# Side-chain changes in a minibinder against a *Haloferula* protein

The target was the 4Fe-4S cluster-binding domain-containing protein from *Haloferula*.

Target sequence: MSSPLRYAAHTVGTLEVPDEIALIFTISGCPLSCPGCHSADLRDADRGRILNAPSFQSLLERYAGLASCVCFLGGEWQADELIDRLRTARRHGYRTCLYTGSTQVDDAIAVHLDFLKLGPYIAALGGLDNPQTNQRFLDLRTGEDLTHRFQNVAERLRAAA

Starting minibinder: SRDEEMEEELDEILEEYREKGESKFELLRKLVEAVNSFTNEYDEERNYEQRERAKEIVERKER

The predicted pose of the binder on its target:
């Protein structure tokens, strides 16, 4: 039996997935055997609440018609559980997104994703909003690299007003 | 915890919406404002972006 997915929090955001209102889950339990990828807040495998199928479905129903995309921050280390949640989200009409610190993701997971953020956070290169970022945000439906959509957002929104 | 407080406020906003029947945009605005009030990143630029994106997305969909 696979270990359960655990999450620290769910939240709602409009900046994590372009053109989407995202229901965002911060997944805890990053394995200690992952060299160079540390987060003190997420290393404890027992941290967080269990995101089992019934609990996840209840949240999807609560945000139905409001949120349009489910976005997992992490969780690929529990692939079977993550895949089940991604399939459930799609059955409920949500697009799906994964943010990973890895430079690639298993195809078994990727086939259930509409969007994918790749790459570790490197402070000198910054996140997706930094033009020099090593991170990439991909639309897997089209193959398009959407990383540019994260840059100069406030300036573009003010100009369009 | 701060995360749990945020989730509780989000839940309360959703419950109130279900009872009162407010518009979807008003609900999203309240949710985004609650999230903004709980972030440790007190970045007015980011908060502005989040609010304007929410408005744009809802208006596009509710035509």
């Amino acid at each position: 039996m696979s270990s359960p997915l655990r999450y620290a929090a769910h939240t709602v955001g409009t900046l994590e997935v372009p053109d989407e209102i995202a229901l965002i889950f911060t997944i805890s339990g990053c394995p200690l055997s992952c060299p160079g990828c540390h987060s003190a807040d997420l290393r404890d495998a027992d941290r967080g609440r269990i995101l089992n199928a019934p609990s996840f479905q209840s949240l999807l129903e609560r945000y139905a018609g409001l949120a349009s995309c489910v976005c997992f921050l992490g969780g690929e280390w529990q692939a079977d559980e993550l895949i089940d949640r991604l399939r459930t989200a799609r059955r409920h009409g949500y697009r799906t997104c994964l943010y990973t610190g890895s430079t690639q993701v298993d195809d078994a997971i990727a086939v259930h994703l509409d969007f994918l953020k790749l790459g570790p956070y490197i402070a000198a290169l910054g996140g997706l909003d930094n033009p020099q970022t090593n991170q990439r945000f991909l639309d897997l439906r089209t193959g398009e690299d959407l990383t540019h959509r994260f840059q100069n957002v406030a300036e573009r929104l003010r100009a369009a007003a | 915890s701060r995360d749990e407080e945020m989730e509780e406020e989000l839940d309360e906003i959703l419950e109130e919406y279900r009872e009162k029947g407010e518009s979807k945009f008003e609900l999203l605005r309240k949710l985004v404002e609650a999230v903004n009030s709980f972030t440790n990143e007190y970045d007015e630029e980011r908060n502005y972006e989040q609010r304007e994106r929410a408005k744009e997305i809802v208006e596009r969909k509710e035509r």

All structures and effects on binding described here were predicted by computation, and none was measured.

## Candidate 1: R53L

R53L, in the binder's third helix, came out ahead of the starting design in the prediction. The arginine had rested against target T14 and L15, close to the positive charges of target R149 and R156. Leucine kept the T14 contact and exchanged L15 for L157, while binder Y48 reached target A154. The change probably relieved charge repulsion and suited the nonpolar neighbors better. This candidate became the incumbent, the design against which the next was compared.

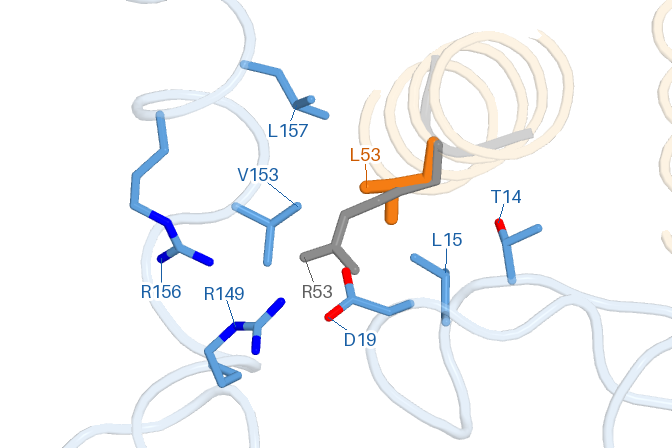
R53L near target T14, L15, R149, R156 and L157, with the old side chain gray, the new one orange and target residues blue. Here and below, any dashes link polar atoms that lie close in one sampled model; the description keeps to bonds found in a majority of the models.

## Candidate 2: D3Y, V35T, A54Q

Combining D3Y, V35T and A54Q, one in each helix, produced a large predicted loss. No reliable binding pose emerged. In the incumbent, D3 lay against target A9, V35 met T11, and A54 grazed T14. Added bulk at positions 3 and 54, or added polarity at 35, could have been responsible.

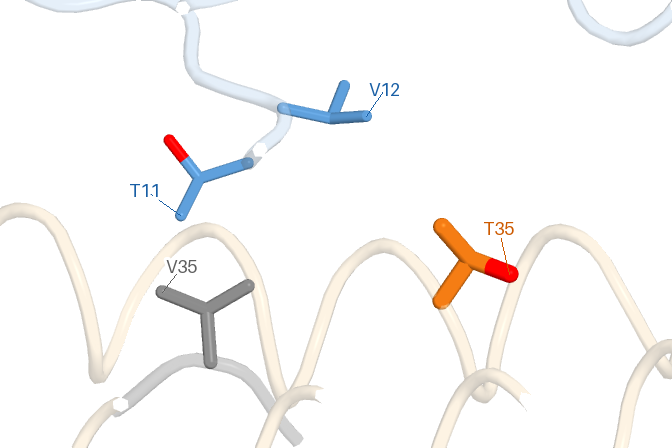
V35T beside target T11 and V12, with the variant laid onto the incumbent's pose.

## Candidate 3: L28R, V35A

The second-helix pair L28R and V35A was disfavored by the calculation. R28 retained the leucine's contact with target I21, added L66 and hydrogen-bonded to the G65 backbone, while binder K24 lost its own bond there. A35 touched target V12 instead of T11. Binder E45 and Y48 both left target A154. A charge among nonpolar residues may have been costly, although the two changes were not separated.

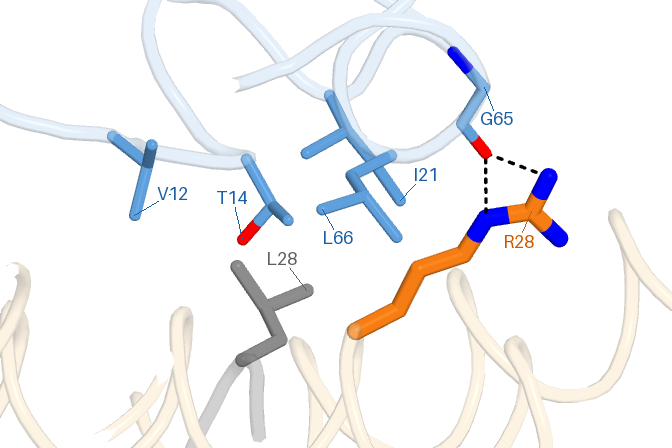
L28R near target I21, G65 and L66.

## Candidate 4: R18E, E45L, R60Q

With R18E in the first helix and E45L and R60Q in the third, the design was expected to be a much weaker binder. Its placement on the target was uncertain. Previously, R18 had been near target R62, E45 against A154, and R60 just within reach of D19. Removing the like-charge pairing with R62 might have seemed helpful, but any such benefit did not rescue the combination.

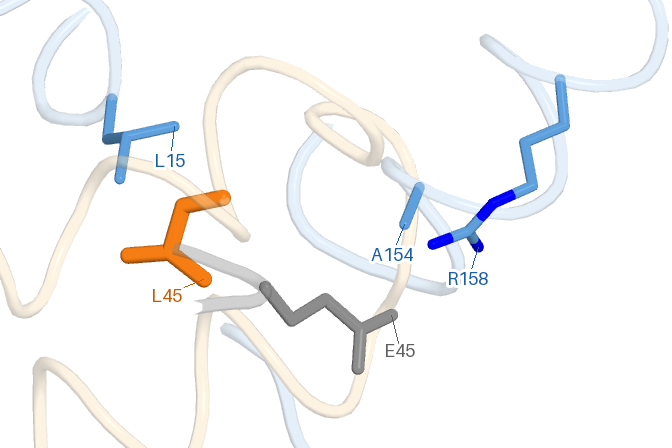
E45L near target L15, A154 and R158, with the variant superimposed on the incumbent's pose.

## Candidate 5: R18L, L28V, Q50F

R18L, L28V and Q50F, spread over the three helices, fell far behind in the prediction. No dependable pose was obtained. Valine shortened the side chain that had met target I21, and leucine removed the charge near R62. Phenylalanine replaced a glutamine that lay against target L15 and bonded through its backbone to T14. The loss could not be assigned to any one change.

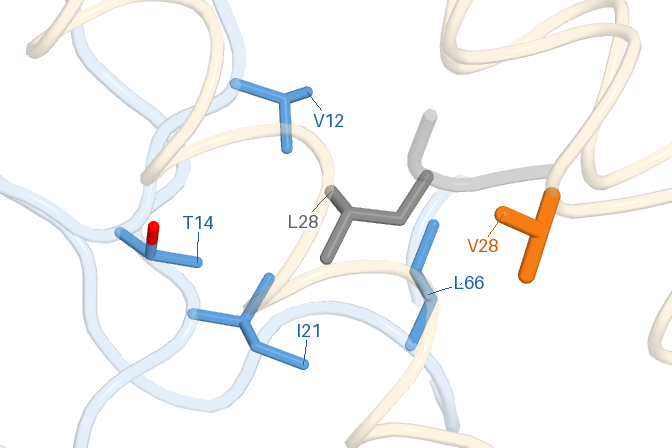
L28V near target V12, T14, I21 and L66, modelled onto the incumbent's pose.

## Candidate 6: Y48E, Q50M

Y48E and Q50M, both in the third helix, were predicted to destabilize the complex severely. The pose was again too uncertain to interpret. Y48 had covered target A154, L157 and R158, a surface that a charged glutamate would probably cover less well. Methionine, meanwhile, removed the glutamine's amide from beside target T14 and L15. Either change might have contributed.

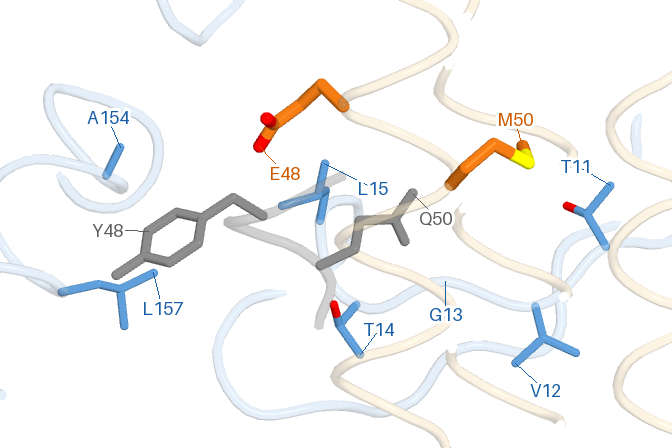
Y48E and Q50M near target T14, L15, A154 and L157, overlaid on the incumbent's pose.

## Candidate 7: K24P, L27A

K24P and L27A, early in the second helix, gave a large predicted gain. Proline gave up the lysine's hydrogen bond to the target G65 backbone and only brushed G65 and L66, while A27 still touched L66. In the first helix, binder Y17 now met target L66, and R18 hydrogen-bonded to the backbones of E61 and R62.

The smaller side chains may have let the first helix settle closer, and proline is often well accommodated at the start of a helix. Their separate contributions remained unknown, and both were carried into the new incumbent.

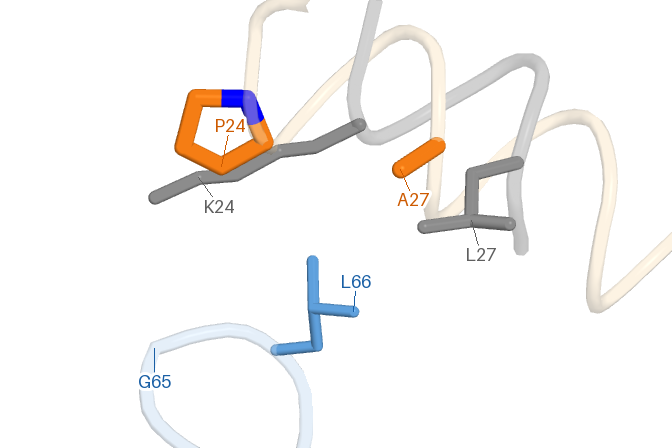
K24P and L27A beside target G65 and L66.

## Candidate 8: L10Q, D11N, Q50Y

The calculation strongly disfavored L10Q and D11N in the first helix combined with Q50Y in the third. Q10, replacing a loosely engaged leucine, hydrogen-bonded to the target H10 backbone, but binder E7 lost its bond there. N11 formed a neutral hydrogen bond with target R62 where aspartate had made a salt bridge. Y50 stayed against target L15 but lost the hydrogen bonds to T14. The new polar contacts apparently did not repay those surrendered.

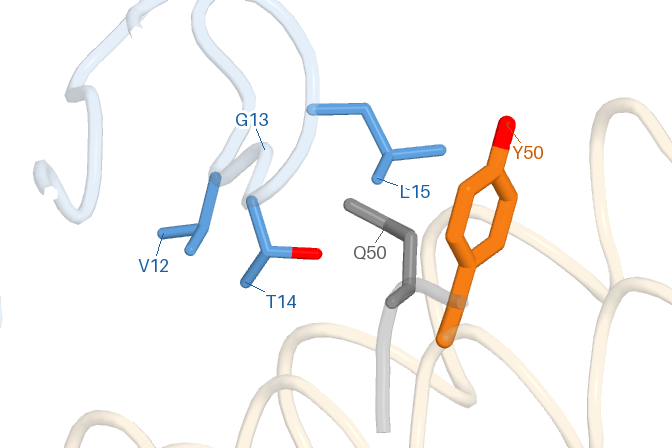
Q50Y beside target V12, G13, T14 and L15.

## Candidate 9: L10M, L14V, K61R

L10M and L14V in the first helix, with K61R in the third, were predicted to stabilize the complex. Where L10 had made only glancing contacts, the flexible methionine settled against target T11, V12 and Y63. V14 kept target R62 and Y63 and added L66. K61 had scarcely reached target S68, whereas arginine hydrogen-bonded to it and to the L66 backbone. Binder Q50 also gained a bond to target T14.

Closer nonpolar packing and arginine's additional hydrogen-bond donors were both plausible contributors. All three changes entered the incumbent.

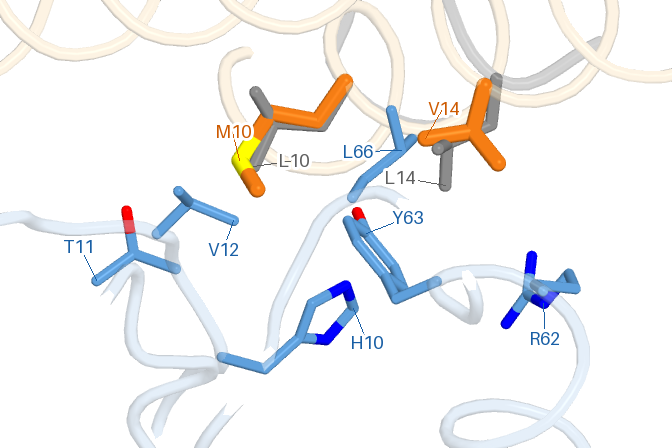
L14V and L10M among target T11, V12, R62, Y63 and L66.

## Candidate 10: R18N, E49Q, R61H

R18N in the first helix, with E49Q and R61H in the third, led to a predicted loss. R18 had bonded to the backbones of target E61, R62 and A64, but the shorter asparagine reached only R62. Q49 retained target V153 and L157 while losing A154, including a backbone hydrogen bond. H61 made no lasting contact. A new salt bridge from binder E56 to target R156 seemingly could not offset these losses.

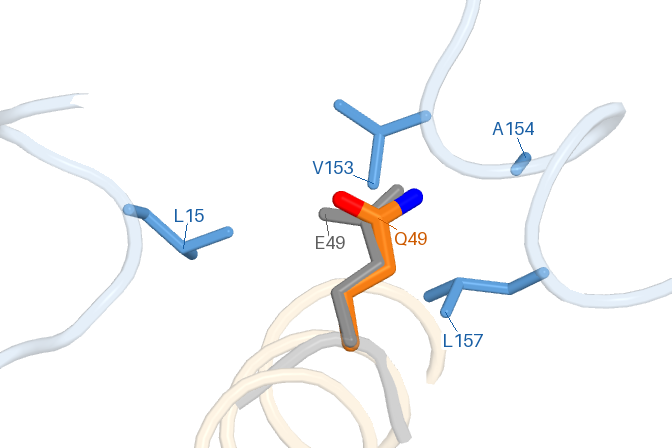
E49Q near target L15, V153, A154 and L157.

## Candidate 11: Q50E

Q50E alone, in the third helix, was expected to make a far weaker binder. Glutamate retained side-chain hydrogen bonds to target T14 and the contact with L15, but the bond from its own backbone disappeared and its charge lay close to target E16. Binder E45 and Y48 also lost target A154.

Repulsion may have aggravated this case, but it could not explain the earlier predicted losses with uncharged replacements. A need for glutamine's particular shape and hydrogen bonding would fit them all, although those candidates carried other changes too.

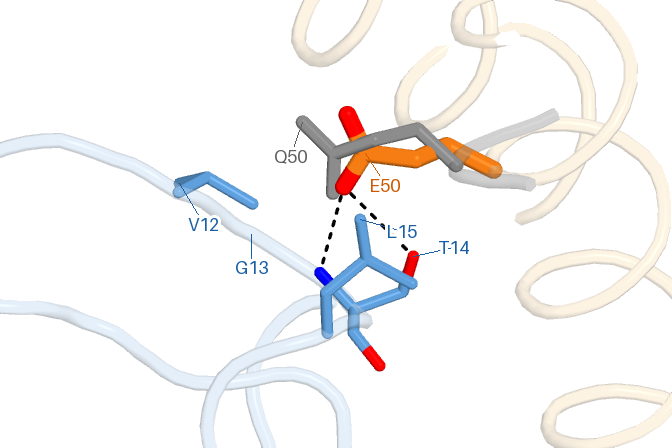
Q50E beside target G13, T14 and L15.

## Candidate 12: D3I, E15S, Q50E

Adding the first-helix changes D3I and E15S to Q50E left the design far behind the incumbent in the prediction. I3 only skimmed target A8, A9 and R49, where aspartate had rested on A9. S15 brushed target R62, whereas E15 had had no consistent partner. E50 again lost its backbone bond and sat near target E16. Q50E had sufficed for a large predicted loss, so little could be inferred about its companions.

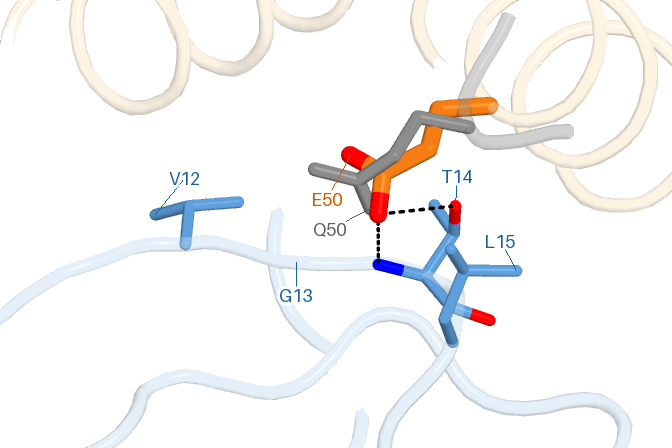
Q50E, from the triple variant, near target V12, T14 and L15.

## Candidate 13: R63Q

R63Q, at the binder's C-terminus, left the prediction essentially unchanged. Neither side chain maintained contact with the target, which probably explained why removing the charge mattered so little. The incumbent was retained.

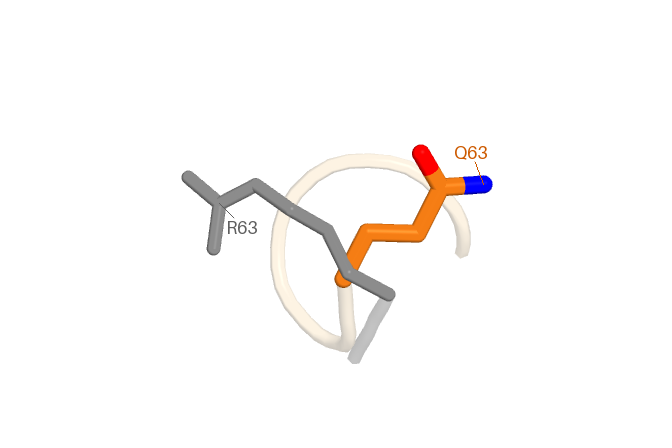
R63Q, with no target residue close enough to be drawn.

## Candidate 14: Y48F, E52Y

Y48F and E52Y, a turn apart in the third helix, came out behind in the prediction. Without the hydroxyl, F48 still lay against target L157 and R158 but lost A154. Y52 kept the glutamate's contact with target L157 and extended to A161. The extra aromatic surface brought no net predicted benefit, perhaps because coverage of A154 mattered more.

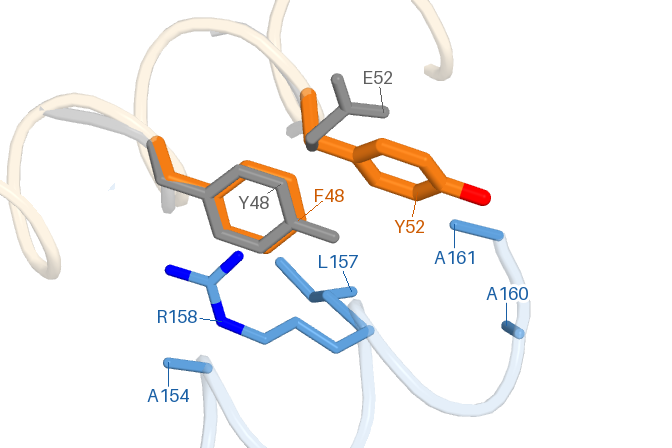
Y48F and E52Y along target A154, L157, R158 and A161.

## Candidate 15: I57L

The conservative third-helix change I57L was disfavored by the calculation. Leucine preserved the contacts with target D19, E20 and I21 and added A160. Further along the helix, however, binder E45 lost target A154, and Y48 lost both A154 and L157. The different branching may have shifted the helix, making a local gain at the expense of more useful packing elsewhere.

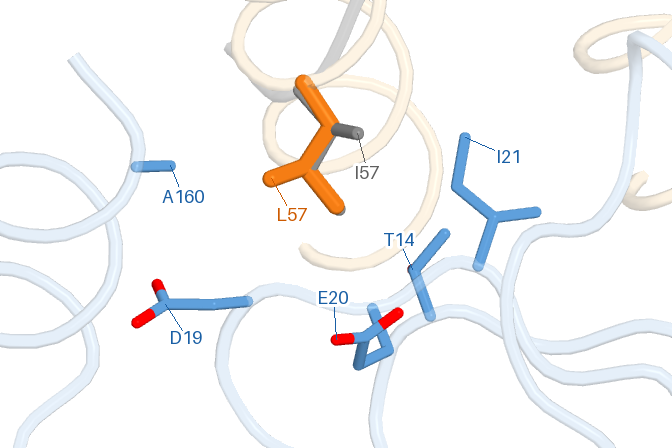
I57L near target D19, E20, I21 and A160.

## Candidate 16: A54S

A54S, also in the third helix, caused a large predicted loss. Alanine had lightly touched target T14, and serine grazed both T14 and I21. Binder Q50 lost its backbone bond to T14, and A27 lost target L66. A polar group may have been poorly accommodated here, consistent with the candidate containing A54Q, but these faint local contacts did not explain the size of the effect.

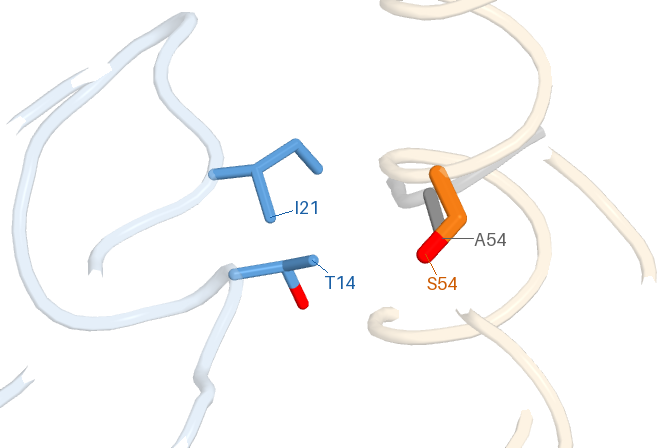
A54S beside target T14 and I21.

## Candidate 17: D3I, E45P

D3I in the first helix and E45P in the third were predicted to destabilize the complex markedly. Isoleucine kept the contact with target A9. Proline lost the glutamate's contact with target A154, as did binder Y48. Because proline lacks a backbone NH, it may have disturbed the helix, although its effect was not isolated.

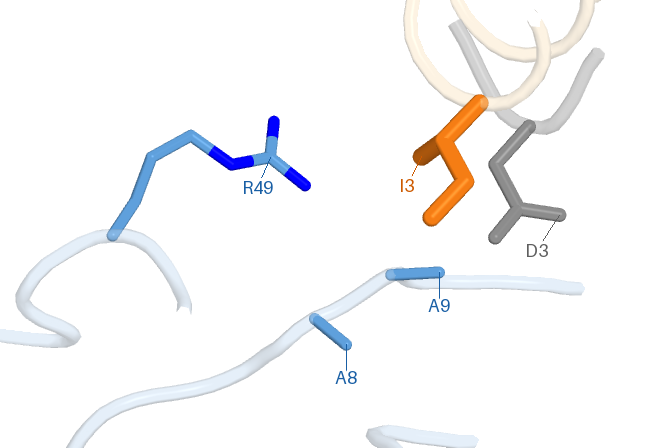
D3I near target A8, A9 and R49.

## The final design and what the target favored

The best design was candidate 9, which carried L10M, L14V, K24P, L27A, R53L and K61R. It came out far ahead of the starting design in the prediction, with a confidently modelled interface.

Final sequence: SRDEEMEEEMDEIVEEYREKGESPFEALRKLVEAVNSFTNEYDEERNYEQRELAKEIVERRER

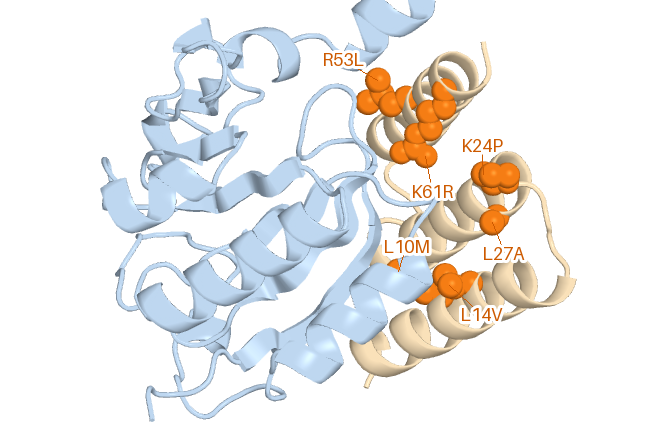
The final complex, with the target pale blue, the binder pale orange and side chains that differ from the start shown as orange spheres.

Along the binder's third helix, the predictions favored glutamine at 50 for hydrogen bonding to target T14, leucine at 53 against T14 and L157, alanine at 54, and isoleucine at 57 against D19, E20 and I21. Each preference was supported by a single-change comparison. Binder E45, Y48 and E49 covered the target helix around A154, and loss of contact with A154 recurred among disfavored candidates.

Around target Y63 and L66, the favored arrangement was nonpolar, with M10, V14, Y17 and L28 beside the compact P24 and A27. Binder R18 and R61 supplied long hydrogen-bond donors to the target backbone, while E7, D11 and R60 formed salt bridges with target R49, R62 and D19, respectively. Support for these positions came from combined changes or modelled contacts alone, and was less certain.

The predictions argued against a positive charge at binder position 53 near target R149 and R156, replacing Q50, introducing polarity at 54, and swapping I57 for leucine. More tentatively, they disfavored shortening R18 or R61 and any change that drew the third helix away from target A154.